# Substitutions in a nanobody against a DUF1801 protein

The target is a DUF1801 domain-containing protein from Xanthomonadaceae.

Target sequence: MKTPRQSAATTNSTAAETQPNLFAALRSLMIPYRSRLDVVHDEDDHFYANCRHLDAKGKAQFFGAVKVSGRKHVVHFMPVYDFPELLSDISPALKKRMQGKSCFNFDALDPALLQELQHLVEQGVARYENAGKL

Starting nanobody, numbered sequentially along the chain: EVQLQASGGGLVQAGGSLRLSCAASGSTFTIFGAAWYRQSPGKERELVAKSHSGSLTYADSVKGRFTISNDAAKNTVDLQMNSLKPEDTAVYYCNADVWVDDPDYVGDEDVWGQGTQVTVSS

Co-folded model of the target and the binder:
Amino acid sequence: MKTPRQSAATTNSTAAETQPNLFAALRSLMIPYRSRLDVVHDEDDHFYANCRHLDAKGKAQFFGAVKVSGRKHVVHFMPVYDFPELLSDISPALKKRMQGKSCFNFDALDPALLQELQHLVEQGVARYENAGKL
Amino acid sequence: EVQLQASGGGLVQAGGSLRLSCAASGSTFTIFGAAWYRQSPGKERELVAKSHSGSLTYADSVKGRFTISNDAAKNTVDLQMNSLKPEDTAVYYCNADVWVDDPDYVGDEDVWGQGTQVTVSS
Repeated sequence: MKTPRQSAATTNSTAAETQPNLFAALRSLMIPYRSRLDVVHDEDDHFYANCRHLDAKGKAQFFGAVKVSGRKHVVHFMPVYDFPELLSDISPALKKRMQGKSCFNFDALDPALLQELQHLVEQGVARYENAGKL
Repeated sequence: EVQLQASGGGLVQAGGSLRLSCAASGSTFTIFGAAWYRQSPGKERELVAKSHSGSLTYADSVKGRFTISNDAAKNTVDLQMNSLKPEDTAVYYCNADVWVDDPDYVGDEDVWGQGTQVTVSS
């Protein structure tokens, strides 16, 4: 090379007008609850948080994560694993993005799905609060 | 890729005990939930025991006799079966919910083991 000069502060063809950063959008679903979480990773491609309350055995309780894996962004949201009834009313489009019982895969920004997932996160947080995990 | 391998089946007299073990191997993973199912010939597969989010569920027919447990050090999910009856005769299957975290793949997986035969003679 040629001297590649891409720095973390430099943005290029992904200007905010055309497409916002997908990772940041998914991370923003969990950030409102940060003060009640124990954030373990908060990097450009990885957000990982536990609940602040330990379980009955004194172990950390996973809350959720956002992780970049190639072009795929994986949202892992543990409340829907613990309370699967939260998933009974989600749209077919959001259900198609699920992998396993608690992960949602995205490869592009979809404002409607993001809004739906935001609502699901609010419901999951409320259920975790009622269960004493937050 | 995560694989489950069930073992510990065999022939036992009524009133006896067996311990089934389900070993997980492969990718970097975490087990979040686990279950044992069984299937007799000509019947549908039925849940025997389940560990989900710290809650344990047992089929009515095995309550008080069977115990599901996890061994994190060995990456196994075990089923202790006591006071076995001829009607417990079946192929037993383990199942797990795992989170895989490999360099080229991250996600939840629903993984099944091959069955292990349990035969209880009267």

All structures here are computer-generated, and every effect on binding is predicted from them rather than measured.

Mutant 1. The substitution is aspartate 97 to asparagine, in the binder's CDR3 loop. Asp97 lies against the target's Tyr81 and Lys101, forming a hydrogen bond with the first and a salt bridge with the second. The predicted outcome is a large loss of binding, so the starting design remains the current lead. The mutant cannot be placed reliably on the target. Asparagine is nearly the same size as aspartate but neutral, which suggests that the negative charge matters.

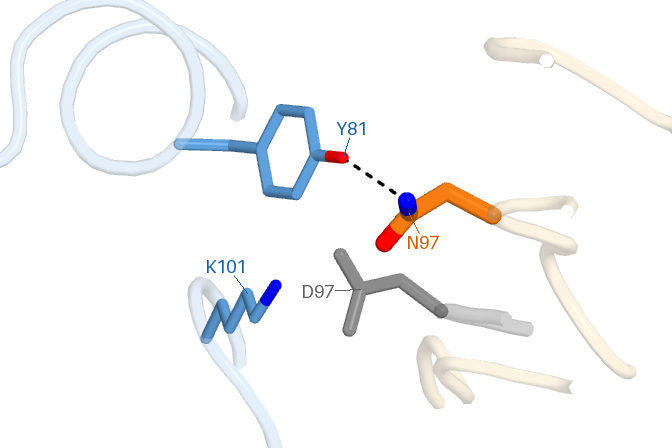
Binder aspartate 97 to asparagine, with the old side chain in gray, the new one in orange and the target's Tyr81 and Lys101 in blue. Dashes in these pictures mark polar contacts in a single prediction; the discussion ignores those that don't recur across predictions.

Mutant 2. In CDR2, serine 55 to tryptophan replaces a residue that has no consistent contact with the target. The binder carrying it is predicted to outperform the current lead by a wide margin, and takes its place. Trp55 rests against the target's Asp82, Phe83, Ala131 and Lys133. Nearby, binder His52 shifts its hydrogen bond from the backbone of target Tyr81 to Asp82, and the backbone of binder Ser53 gains one to target Lys133, although binder Val106 loses touch with target Val74. The broad indole ring probably helps by covering surface that serine cannot reach.

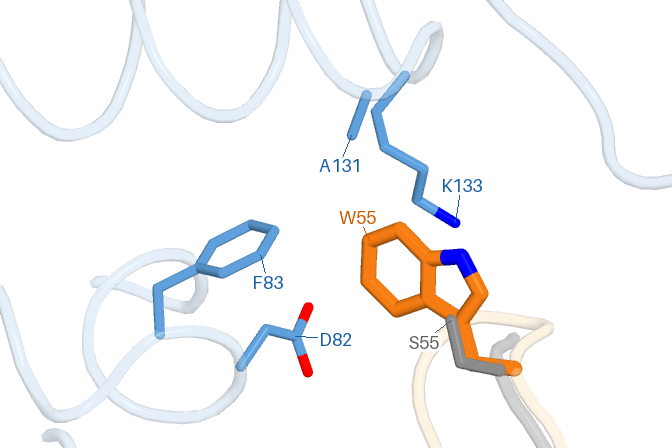
Serine 55 to tryptophan beside target Asp82, Phe83, Ala131 and Lys133, with the old binder laid onto the new pose.

Mutant 3. Glycine 33 to serine adds a side chain in CDR1, where the glycine only grazes the target's Tyr81. If this substitution goes ahead, the current lead is expected to remain much the better binder. No dependable bound arrangement emerges. There may be too little room for a side chain, or the loop may need a backbone shape that glycine adopts most easily.

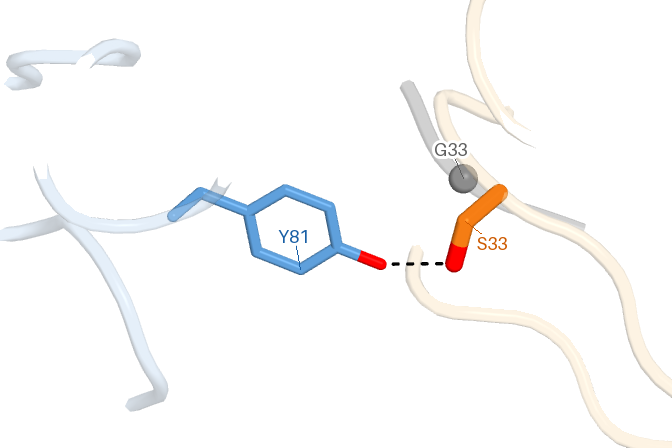
Glycine 33 to serine, next to the target's Tyr81.

Mutant 4. Aspartate 108 to glutamine alters a CDR3 residue that touches the target's Gly100 and Cys103 and hydrogen-bonds to both the backbone and side chain of its Ser102. In predicted binding, this mutant comes out about level with the current lead, and it is not kept. Gln108 retains most of those contacts, trades the backbone of target Ser102 for that of Lys101, and bonds to target Gln99 through its own backbone. A neutral hydrogen-bonding group apparently suffices here.

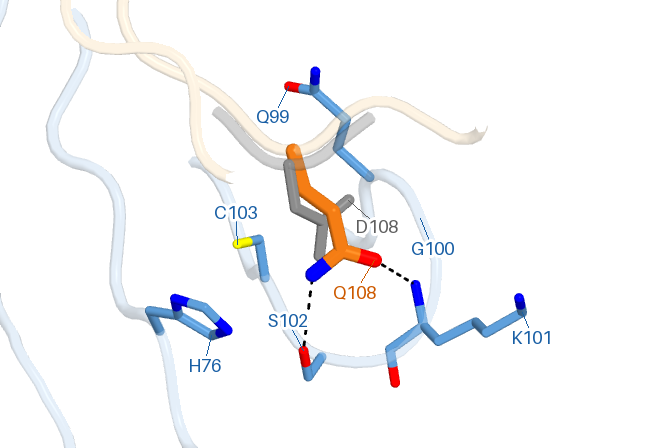
Aspartate 108 to glutamine, with target His76 and the stretch from Gln99 to Cys103.

Mutant 5. Serine 53 to arginine changes a CDR2 residue that hydrogen-bonds to target Asp82 through its hydroxyl and to target Lys133 through its backbone. With this substitution, the modelled association seems to deteriorate sharply. Arg53 forms a salt bridge with target Asp82, bonds to Tyr128 and the Phe62 backbone, and touches Met78 and Tyr81. However, it also brings a positive charge close to target Lys133, and binder Trp55 loses contact with target Asp82 and Phe83. Repulsion and the disturbed tryptophan plausibly outweigh the new interactions.

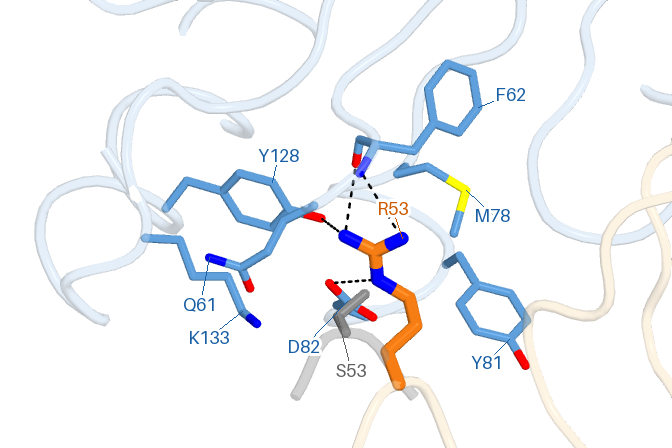
Serine 53 to arginine, among target Phe62, Met78, Tyr81, Asp82, Tyr128 and Lys133.

Mutant 6. Glycine 33 to alanine puts a methyl group at the CDR1 position that brushes target Tyr81. As a variant of the current lead, this is a far weaker binder in the prediction. Its position on the target is uncertain. Since a small nonpolar group fares as poorly as serine's polar one, the likely trouble is having a side chain here at all.

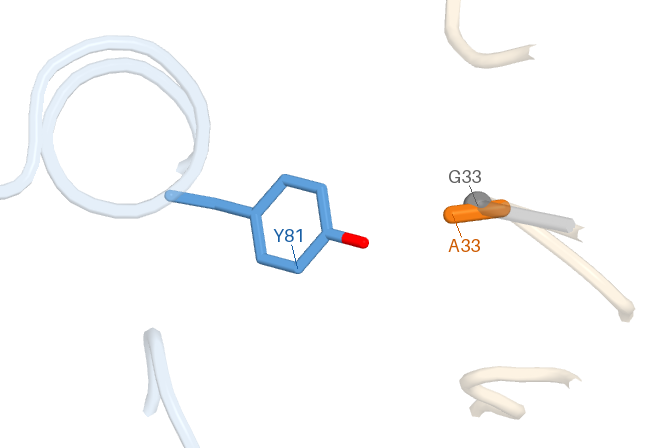
Glycine 33 to alanine, next to the target's Tyr81.

Mutant 7. Tyrosine 105 to methionine replaces a CDR3 side chain that hydrogen-bonds to target Gln99. The computed outcome for engagement of the target is essentially no change, and Tyr105 stays. Met105 makes only glancing contact with that glutamine, while binder Trp99 gains a contact with target Lys67. Either the hydrogen bond contributes little, as is common when water can replace a partner, or the new contact offsets its loss.

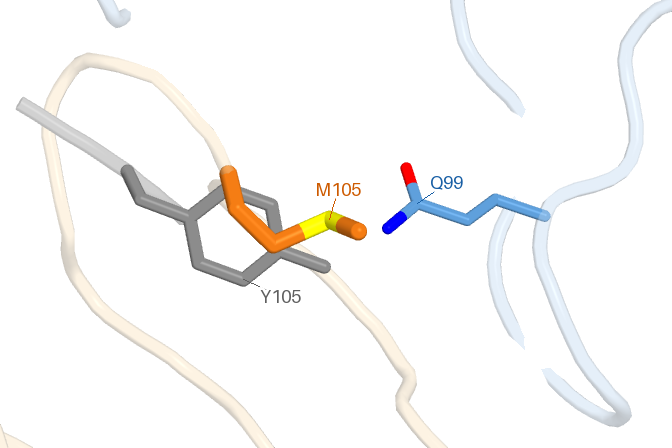
Tyrosine 105 to methionine, beside the target's Gln99.

Mutant 8. Aspartate 97 to threonine returns to the CDR3 residue that hydrogen-bonds to target Tyr81 and pairs with the charge of Lys101. This binder is predicted to underperform the current lead badly. The model finds no trustworthy placement for it. Threonine can form hydrogen bonds, but it is shorter, branched and uncharged, so the result again points to a need for the carboxylate.

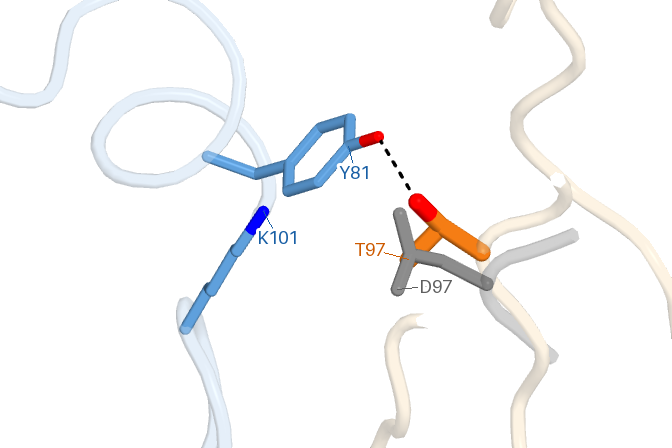
Aspartate 97 to threonine, with target Tyr81 and Lys101.

Mutant 9. Serine 53 to tyrosine places an aromatic ring at the CDR2 position bonded to target Asp82 and Lys133. If this substitution is made, the current lead is predicted to be the better binder by far. The mutant's contacts cannot be assigned with confidence. Tyrosine keeps a hydroxyl but holds it much farther from the backbone, probably missing serine's bond and crowding the site.

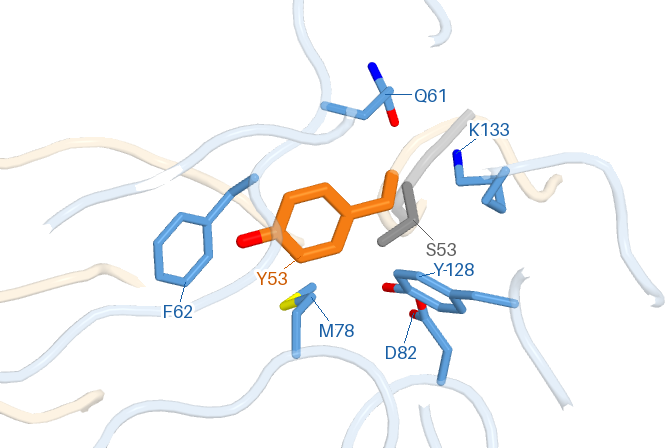
Serine 53 to tyrosine near target Phe62, Met78, Asp82, Tyr128 and Lys133, with the mutant laid onto the earlier design's pose.

Mutant 10. Aspartate 97 to tryptophan puts the largest side chain where the CDR3 aspartate meets target Tyr81 and Lys101. If tested, it is expected to come out far behind the current lead. Once more, no reliable complex is obtained. Bulk may add to the problem, but what asparagine, threonine and tryptophan share is their inability to form the salt bridge.

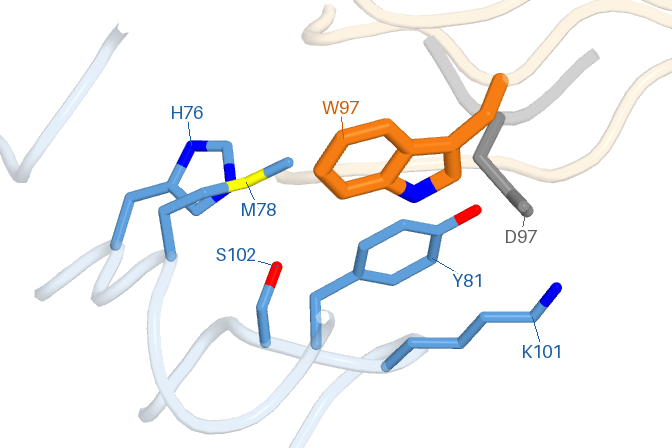
Aspartate 97 to tryptophan, among target His76, Met78, Tyr81, Lys101 and Ser102.

Mutant 11. Tryptophan 99 to phenylalanine shrinks a CDR3 ring that sits on the target's strand residues Val74, His76 and Cys103. With this substitution, the predicted association seems to improve, and the mutant becomes the current lead, carrying both Trp55 and Phe99. Phenylalanine touches the same target residues, and binder Val106 regains its contact with target Val74. The smaller ring may cover this patch adequately while letting the rest of the loop settle closer.

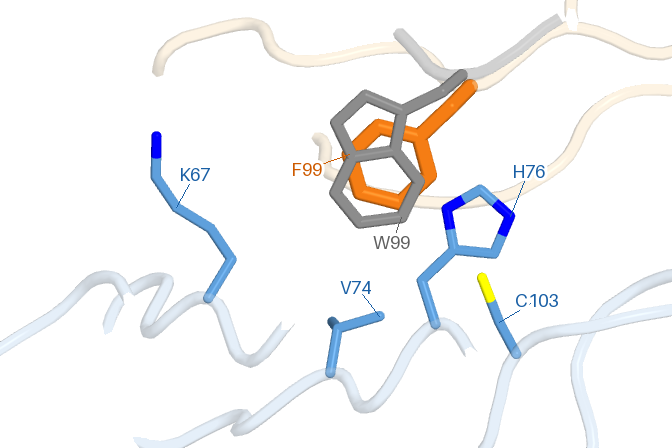
Tryptophan 99 to phenylalanine, with target Lys67, Val74, His76 and Cys103.

Mutant 12. Tryptophan 55 to arginine exchanges the CDR2 ring that covers target Asp82, Phe83, Ala131 and Lys133 for a long, charged chain. This variant of the current lead is computed to be a much weaker binder. Arg55 makes only a hydrogen bond to the backbone of target Asp82. Binder His52 reverts from target Asp82 to the Tyr81 backbone, and binder Ser53 loses its bond to target Lys133. Arginine and serine both lack a broad, flat face, which seems to be what this patch rewards.

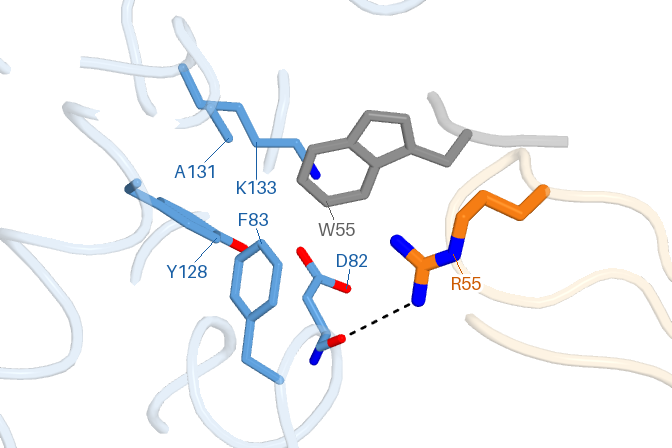
Tryptophan 55 to arginine, beside target Asp82, Phe83, Ala131 and Lys133.

Mutant 13. Glycine 107 to arginine enlarges a CDR3 residue that only skims target Gln99. The predicted outcome is a large loss of binding. Without a dependable model of this complex, contacts cannot explain the result. Crowding, the added charge and reduced backbone freedom are all possible, and this substitution alone cannot separate them.

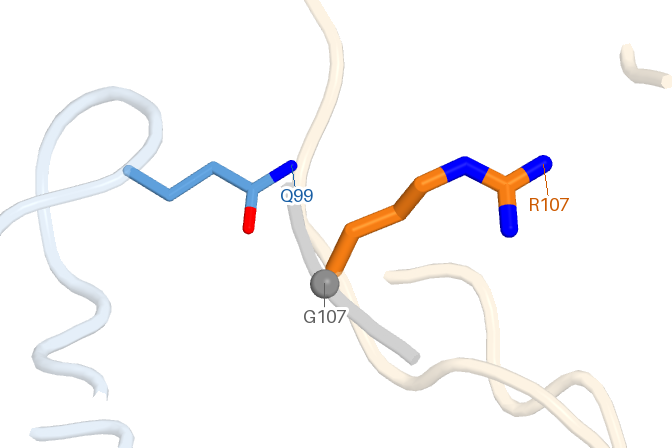
Glycine 107 to arginine, near the target's Gln99.

Mutant 14. Serine 53 to glycine strips the side chain from the CDR2 residue bonded to target Asp82 and Lys133. The resulting binder greatly underperforms the current lead in modelled binding. The backbone bond to target Lys133 survives, but the bond to Asp82 disappears, as does one from the backbone of binder Gly54 to target Gln61. Taken with arginine and tyrosine, this suggests that serine is both small enough to fit and able to steady the loop through its hydroxyl.

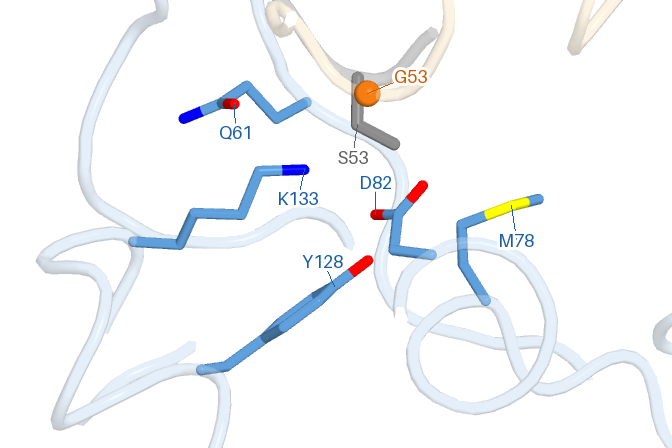
Serine 53 to glycine, with target Gln61, Asp82 and Lys133.

Mutant 15. Aspartate 108 to isoleucine makes a CDR3 position hydrophobic. In the current lead, Asp108 touches target Gly100 and Cys103 and hydrogen-bonds to the backbones of Lys101 and Ser102 and to the Ser102 side chain. If this substitution goes ahead, the current lead is expected to bind far better than the mutant. No convincing placement is found. Unlike glutamine, isoleucine has no side-chain hydrogen-bonding groups, so it probably leaves this polar stretch of the target without partners.

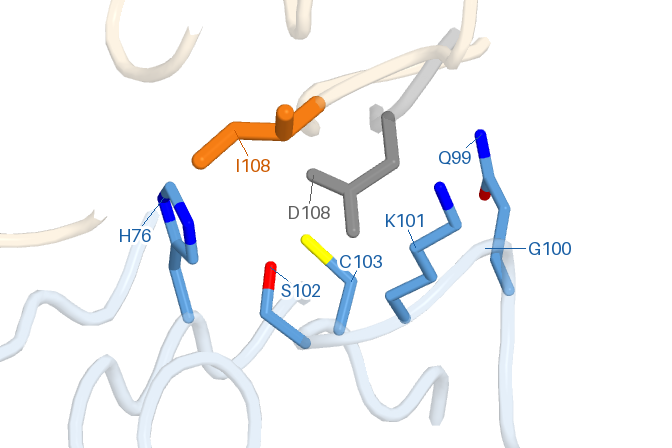
Aspartate 108 to isoleucine beside target Gln99 through Cys103, with the mutant laid onto the earlier design's pose.

Mutant 16. Aspartate 108 to glutamate adds one methylene to the CDR3 side chain that engages the target from Gly100 to Cys103. If tested, it is predicted to come out ahead of the current lead, and Glu108 is carried forward. It preserves the aspartate's contacts, adds a hydrogen bond to the backbone of target Cys103, and bonds through its own backbone to target Gln99. Binder Lys50 also comes to rest against target Tyr81. Glutamine has similar reach yet only ties an earlier lead, so the gain probably comes from length and a carboxylate together.

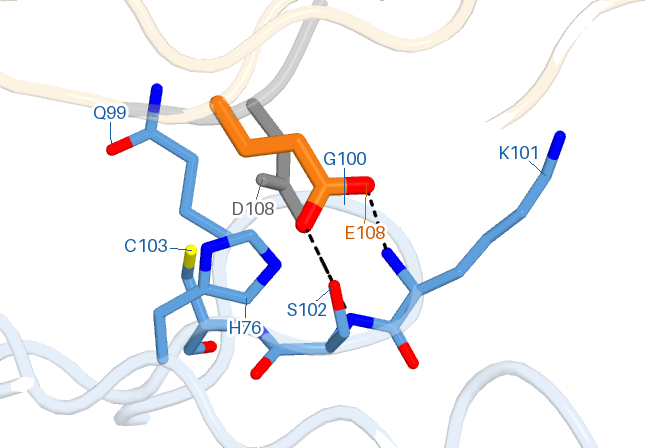
Aspartate 108 to glutamate, with target His76 and Gln99 through Cys103.

Mutant 17. Phenylalanine 32 to tryptophan enlarges the CDR1 ring nestled against target His76, Met78 and Tyr81. With this substitution, the computed association seems to deteriorate severely, so Phe32 stays. Trp32 keeps those contacts, reaches target Phe62 and bonds through its backbone to target Tyr81. In CDR2, however, binder Ser53 and Gly54 lose their backbone bonds to target Lys133 and Gln61, respectively. The larger ring may shift the neighboring loop, costing more there than it gains locally.

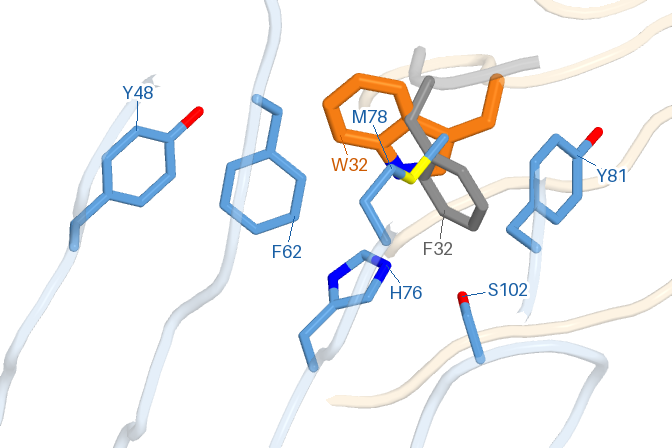
Phenylalanine 32 to tryptophan, among target Phe62, His76, Met78 and Tyr81.

The best design overall is mutant 16, which combines serine 55 to tryptophan, tryptophan 99 to phenylalanine and aspartate 108 to glutamate. It is predicted to bind far better than the starting nanobody, and its interface is modelled with confidence.

Final sequence: EVQLQASGGGLVQAGGSLRLSCAASGSTFTIFGAAWYRQSPGKERELVAKSHSGWLTYADSVKGRFTISNDAAKNTVDLQMNSLKPEDTAVYYCNADVFVDDPDYVGEEDVWGQGTQVTVSS

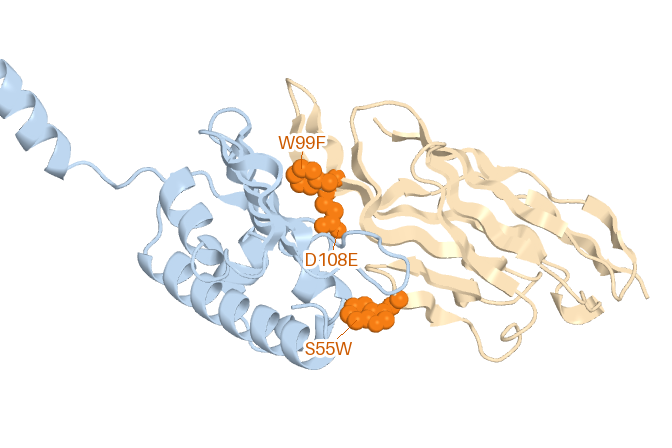
The whole final complex, with the target in pale blue, the binder in pale orange and the side chains that differ from the start as orange spheres.

Against this target, the predictions favor aromatic rings sized to their sites. Binder position 55 suits a broad tryptophan over target Asp82, Phe83, Ala131 and Lys133. The smaller phenylalanine does better than tryptophan at position 99, against target Val74, His76 and Cys103, and at position 32, against target His76, Met78 and Tyr81.

They also favor precisely placed polar groups on the binder: aspartate at 97 for target Tyr81 and Lys101, glutamate at 108 for the target backbone from Lys101 to Cys103, and serine at 53, alongside His52, for target Asp82. Binder Asp101 and Val106 both meet target Lys67, but their importance is untested, while position 105 tolerates methionine.

The binder changes the predictions disfavor are neutralizing Asp97, making position 108 hydrophobic, enlarging or removing the Ser53 side chain, adding even a small side chain at Gly33, and placing arginine at 53, 55 or 107. Extra contacts at one residue appear to be a poor trade when they loosen CDR2's modelled hold on the target.